A tryptophan stands out on this target, a DUF2383 domain-containing protein from Verrucomicrobiales. It belongs to a largely nonpolar helical site that also offers valines, leucines, alanines, a glycine, a phenylalanine and a lone lysine.

The target sequence: MEIPFDPAAPMYHTAHIHDRCICICNRLLRGELSAVETYTQVIDKYTHSDADEILRQIRKDHSRSANLLSANVRDMSGEPEKNSGAWGLVATVAQGAANLFGPRSAIESLLKGEEADRDDYENALLDENVGPECKELIREDLLPAVLHHVSTLQELVIRNEHES

The starting design, an 81-residue minibinder: SKKRELAARAVDNLIFLFHKPRYGGDDDTVADDKKGFKSLLKEVEPVIDDDDDDDDDDDDDEALAVLKALARAAEELLDEL

A model of the two together, with the target as the first chain:
Amino acid sequence: MEIPFDPAAPMYHTAHIHDRCICICNRLLRGELSAVETYTQVIDKYTHSDADEILRQIRKDHSRSANLLSANVRDMSGEPEKNSGAWGLVATVAQGAANLFGPRSAIESLLKGEEADRDDYENALLDENVGPECKELIREDLLPAVLHHVSTLQELVIRNEHES
Amino acid sequence: SKKRELAARAVDNLIFLFHKPRYGGDDDTVADDKKGFKSLLKEVEPVIDDDDDDDDDDDDDEALAVLKALARAAEELLDEL
């Protein structure tokens, strides 16, 4: 008969990892909700350029990523975050300030946000506390989208050099 | 503009303060940074309160909106720190 209870046993470690995974996925979810908010600010300010359609598509990608993360949190029996939280407030204010300094500054600030999002996903892929289903979601859906957004925004920054 | 420059400076300080706990600053350093940010908010508050009479520049209106959003965010975030 196996030892029925030992606080140092792997099952206590496994329960800790599960709760940690929920926490990490909710932080990633808050990041995606924040991205929807910051793209909305830029779109609302700079509505009729060639970039408008591109930015709206990227915002839609972030909404989709938020929905995927929310579903993943629920699959783990966690409670998905509904708002962007403290980092979302900081990001929203920072984006608002960047928007004061023209469309290039606004797009560069969005790019910094995407690069932070990329770094967070890459770190999650290396994190032992993130379960295999969540890593598969990141690898197959979330990170590829962010990498595409980084590339797209880099091209937009180049285009806006000619307009400055 | 003076409002736009204040907004940029205030936002930089907010990001720095909120970012710092993740990189292991000690309690004395965090307390000093909080004090500096609270002092900066004292510069922001009069600008928010005193904009009624001579603000017909759209850029100044937008910068004012950023300063108001920053002040609201600071109230929530400093309670969490």
């Amino acid at each position: 008969m196996e030892i029925p209870f030992d606080p140092a046993a792997p099952m206590y470690h496994t329960a800790h990892i599960h709760d940690r995974c929920i926490c990490i996925c909710n932080r990633l979810l808050r990041g995606e909700l924040s991205a929807v908010e910051t793209y909305t600010q830029v779109i609302d300010k700079y509505t009729h350029s060639d970039a408008d359609e591109i930015l709206r598509q990227i915002r839609k990608d972030h909404s989709r990523s938020a929905n995927l993360l929310s579903a993943n949190v629920r699959d783990m029996s966690g409670e998905p975050e509904k708002n962007s939280g403290a980092w979302g407030l900081v990001a929203t204010v920072a984006q608002g300030a960047a928007n004061l300094f023209g469309p290039r500054s606004a797009i560069e600030s969005l790019l910094k946000g995407e690069e932070a999002d990329r770094d967070d996903y890459e770190n999650a892929l290396l994190d032992e506390n993130v379960g295999p289903e969540c890593k598969e979601l990141i690898r197959e859906d979330l990170l590829p989208a962010v990498l595409h957004h980084v590339s797209t925004l880099q091209e937009l920054v180049i285009r806006n050099e000619h307009e400055s | 503009s003076k409002k736009r420059e204040l907004a940029a400076r205030a936002v930089d300080n907010l990001i720095f303060l909120f970012h710092k706990p993740r990189y292991g600053g000690d309690d004395d350093t965090v307390a000093d940074d909080k004090k500096g940010f609270k002092s900066l908010l004292k510069e922001v508050e009069p600008v928010i309160d005193d904009d009624d009479d001579d603000d017909d520049d759209d850029d100044d209106d937008e910068a004012l909106a950023v300063l108001k959003a920053l002040a609201r965010a600071a109230e929530e975030l400093l309670d969490e720190l």

All the structures and outcomes here were predicted by computation, and none was measured in an experiment. The binder met the site with its first and third helices. A script made each trial's edits on the current lead, the best design up to that point.

## Trial 1: A7Y and A63I

We began with A7Y in the binder's first helix and A63I in its third. Both alanines had only grazed the target's L100. The predicted effect on binding was unfavorable. The variant had no reliable placement, perhaps because there was too little room for added bulk.

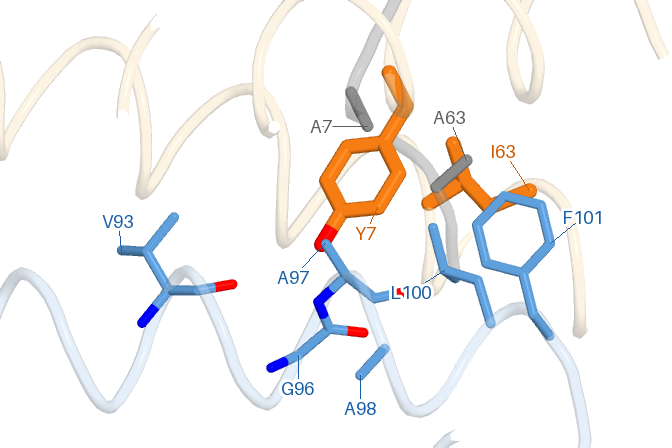
A7Y and A63I overlaid on the earlier pose near target A97, L100 and F101, with old side chains gray, new ones orange and target residues blue. In every panel, a dashed line is a polar contact in that particular model; a bond that most other predictions lack is treated as absent in the text.

## Trial 2: R4Y and F18M

Next came R4Y and F18M, both in the first helix. R4 had hydrogen-bonded to the backbone of target L100 and lain against L100 and F101, while F18 had met target W87 and V90. The computed verdict was unfavorable. No convincing complex emerged; losing either the arginine's hydrogen bond or the phenylalanine's flat ring could have been responsible.

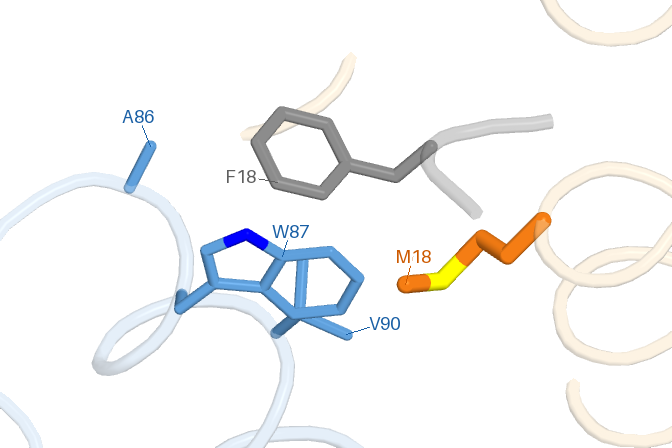
F18M overlaid on the earlier pose, beside target A86, W87 and V90.

## Trial 3: R4K and H19F

R4K revisited the arginine at target L100 and F101, and H19F replaced a first-helix histidine that had brushed target W87. Next to the current lead, the variant was predicted to bind worse. Its position was uncertain, so contacts could not explain why.

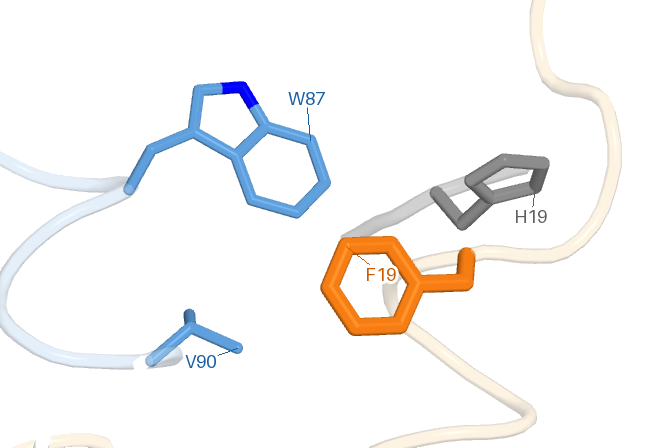
H19F overlaid on the earlier pose, near target W87 and V90.

## Trial 4: A63R and A69P

A63R and A69P replaced third-helix alanines that had lightly touched target L100 and V93, respectively. The modelled effect was unfavorable, with no dependable binding geometry. Proline may have disrupted the helix, or a long, charged arginine may have suited its nonpolar neighbor poorly.

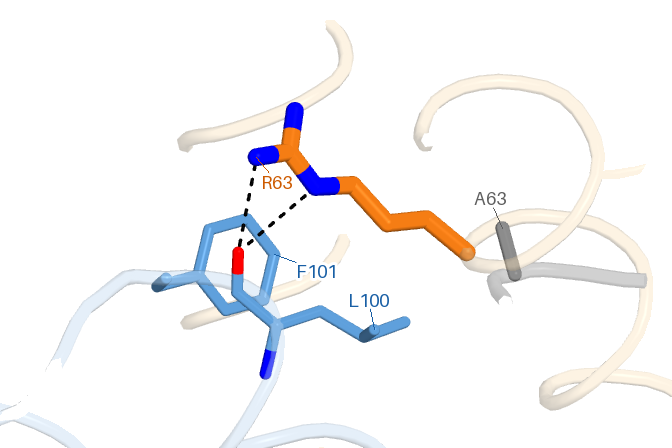
A63R with target L100 and F101.

## Trial 5: A8W and V66T

A8W enlarged a first-helix alanine resting on target F101. V66T altered a third-helix valine that had covered target G96, A97 and L100. The predicted verdict was unfavorable, and the arrangement was left unresolved. Tryptophan may have crowded F101, while threonine put a hydroxyl where a methyl had faced nonpolar surface.

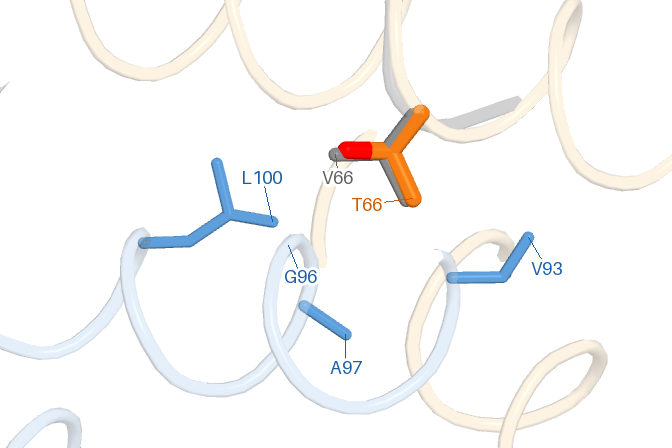
V66T overlaid on the earlier pose, facing target G96, A97 and L100.

## Trial 6: R22F and A63G

R22F changed a loop residue with no lasting target contact, and A63G stripped the methyl beside target L100. This variant was expected to bind worse than the current lead. It could not be placed with confidence. Glycine tends to loosen helices, which was one possible cause.

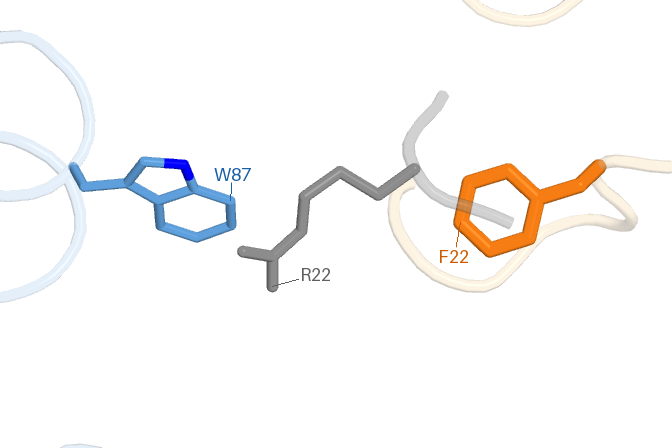
R22F overlaid on the earlier pose, with target W87.

## Trial 7: F18L and R22L

F18L replaced the ring against target W87 and V90, and R22L changed the loop arginine that lacked a regular partner. The computed effect was unfavorable, with no trustworthy complex. Like methionine, leucine may have been a poor substitute for an aromatic face beside tryptophan, although neither was tried alone.

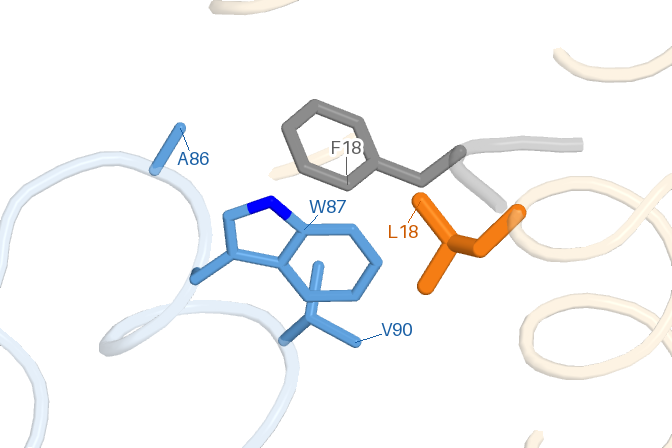
F18L overlaid on the earlier pose, beside target A86, W87 and V90.

## Trial 8: R4K and V11A

R4K again changed the residue at target L100 and F101. Its companion, V11A, shortened a first-helix valine pressed against target V93, A94 and A97. The predicted verdict was strongly favorable, and this became the current lead.

K4 kept the backbone hydrogen bond and both nonpolar contacts, while A11 only skimmed the valine's former partners. The smaller side chain may have let the helix settle closer: binder L14 now reached target V93, and binder H19 rested on target W87. Since R4K had also appeared in a losing pair, V11A was the tempting explanation, but it was never isolated.

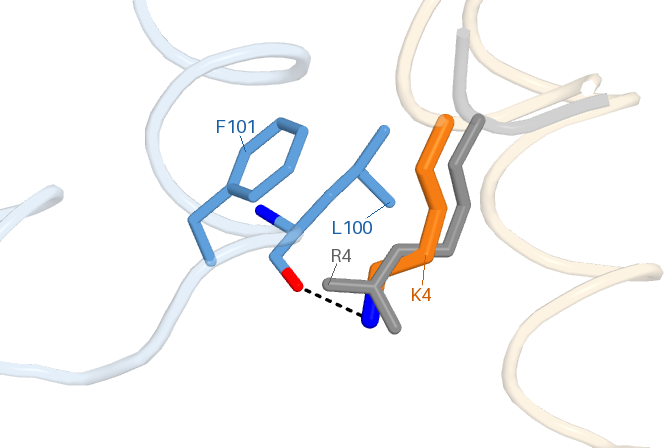
R4K beside target L100 and F101.

## Trial 9: D12Q and E62A

D12Q changed a first-helix residue without a persistent contact. E62A removed a third-helix glutamate that had formed a salt bridge with target K45 and leaned on target L100. Against the current lead, predicted binding was far worse. No clear placement remained, plausibly because alanine could not pair with the site's only charged side chain.

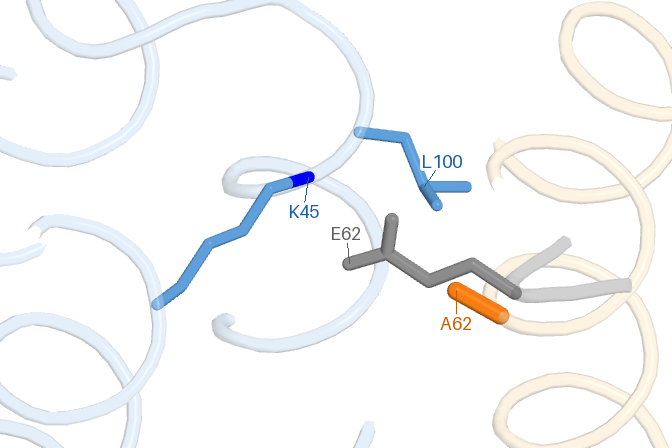
E62A overlaid on the earlier pose, with target K45 and L100.

## Trial 10: L14E and H19M

L14E and H19M both fell in the first helix, where L14 had nestled against target V90 and V93, and H19 against target W87. The modelled effect was strongly unfavorable, and the geometry was uncertain. Burying a carboxylate between valines would be costly, though losing the histidine ring could also have mattered.

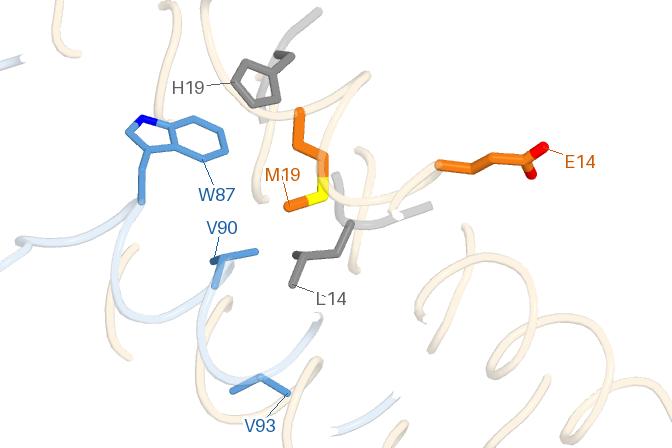
L14E and H19M near target W87, V90 and V93.

## Trial 11: I15V and D52A

I15V trimmed a first-helix isoleucine lying on target A94. D52A changed a second-helix aspartate with no sustained target contact. The computed verdict was favorable, and the variant became the current lead, carrying both earlier edits with it.

V15 made only glancing contact with target V90 and A94, and A52 still had no steady partner, so the contacts did not explain the gain. Less bulk may have eased the fit, or alanine may have steadied a very acidic helix.

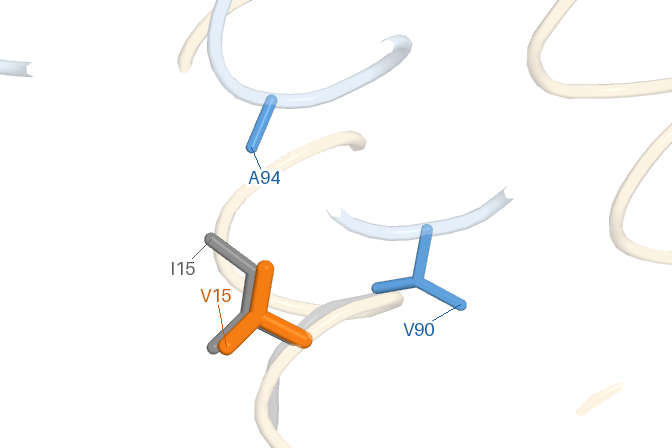
I15V beside target V90 and A94.

## Trial 12: L14Q and D27P

L14Q changed the leucine on target V90 and V93, while D27P replaced a second-helix aspartate that had no consistent contact. The variant was predicted to bind far worse than the current lead, and it found no well-defined position. Glutamine's polar amide probably suited the valines poorly, but proline could also have disturbed the fold.

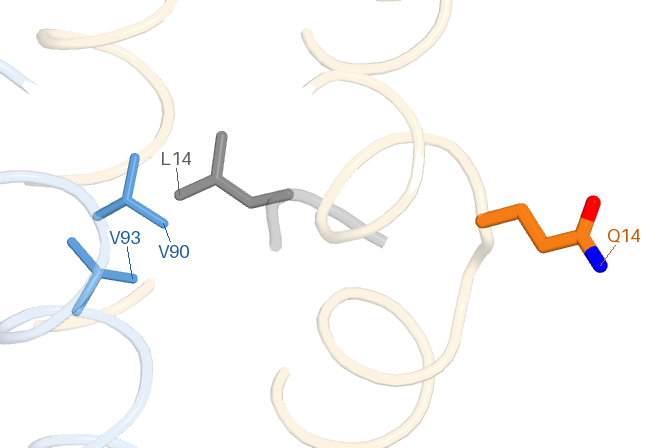
L14Q overlaid on the earlier pose, facing target V90 and V93.

## Trial 13: E5Q and L14Q

L14Q returned to the same target valines, now with E5Q, at a first-helix glutamate that had brushed target F101. The predicted effect was strongly unfavorable, again without a reliable complex. The shared edit raised suspicion that position 14 needed a nonpolar side chain.

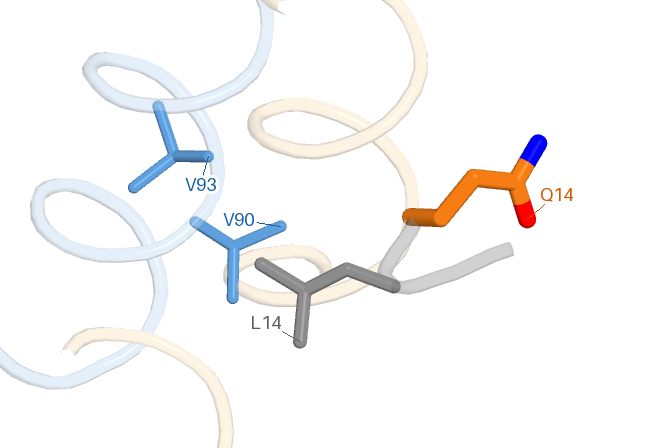
L14Q overlaid on the earlier pose, with target V90 and V93.

## Trial 14: V66T and L77V

V66T and L77V both sat in the third helix. V66 had covered target G96, A97 and L100, and L77 had just reached target A86 and V90. The modelled verdict was strongly unfavorable. T66 kept A97 and L100 but lost G96, while V77 retained only a faint touch on V90. Thinner nonpolar coverage was a plausible cause, and both substitutes also favor helices less.

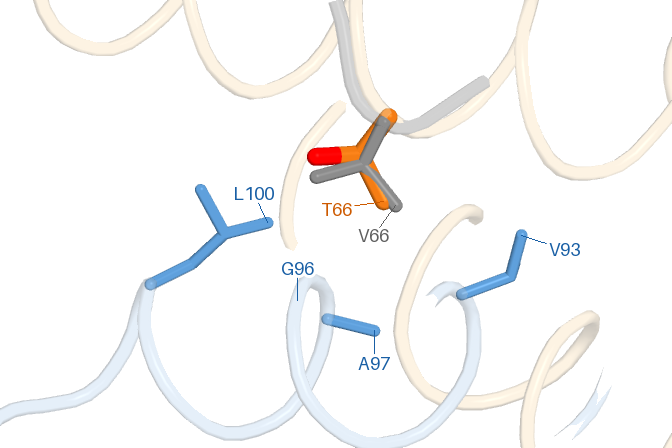
V66T against target G96, A97 and L100.

## Trial 15: L14A and A63G

L14A shortened the leucine on target V90 and V93. A63G changed an alanine that by now sat squarely on target L100. Predicted binding was far worse than for the current lead, with no credible placement. Both edits removed nonpolar surface. Alongside the glutamate and glutamine variants, this suggested that position 14 needed size as well as hydrophobicity.

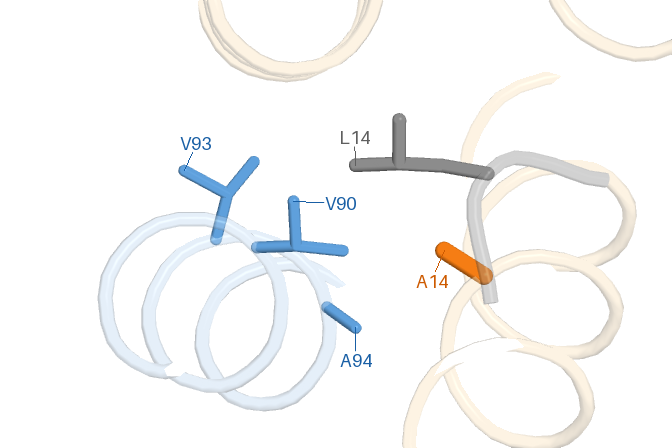
L14A near target V90, V93 and A94.

## Trial 16: A8P and A11H

A8P and A11H replaced first-helix alanines, one against target F101 and the other skimming target V93, A94 and A97. The computed effect was strongly unfavorable, and the complex was poorly defined. Proline may have bent the helix, and histidine may have been too large where even valine had perhaps been crowded.

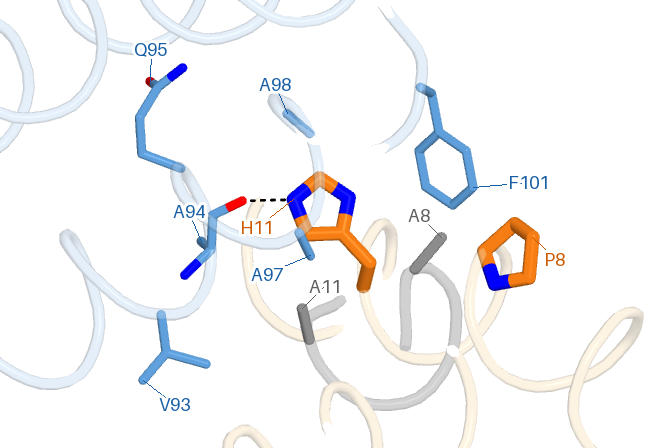
A8P and A11H near target V93, A94, A97 and F101.

## The design and its site

The best design overall came from trial 11 and carried R4K, V11A, I15V and D52A. It was predicted to bind far better than the start, with a confidently modelled interface.

Its sequence: SKKKELAARAADNLVFLFHKPRYGGDDDTVADDKKGFKSLLKEVEPVIDDDADDDDDDDDDEALAVLKALARAAEELLDEL

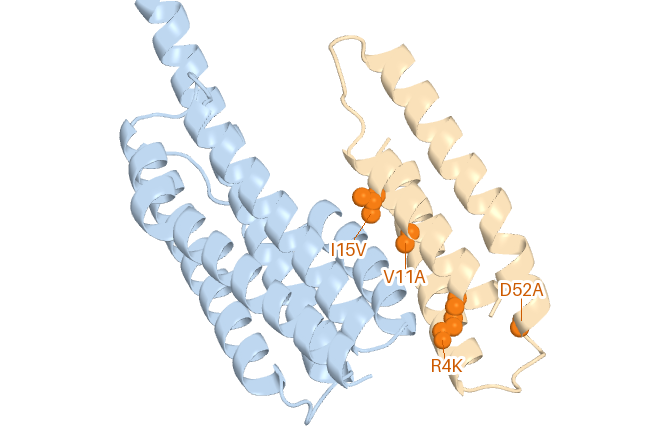
The whole final complex, with the target pale blue, the binder pale orange and side chains that differ from the start as orange spheres.

Because edits always came in pairs, the lessons about single positions remained inferences. The predictions favored a nonpolar core: binder L14 on target V90 and V93, an aromatic F18 on target A86, W87 and V90, and V66 on target G96, A97 and L100. Binder H19 added a ring beside target W87. Binder L70 met target V93, and A73 and E76 met target L89, though these positions were never varied.

At one end, the favored design kept polar anchors: binder K4, donating a hydrogen bond to the backbone of target L100, and the acidic E62, pairing with target K45. Elsewhere the models preferred modest side chains, with alanine at binder positions 8, 11 and 63 and valine at 15.

What the predictions argued against was bulk at those alanines, polar or undersized replacements for L14, a hydroxyl at 66, loss of the ring at 18 or the charge at 62, and proline or glycine within the binder's helices.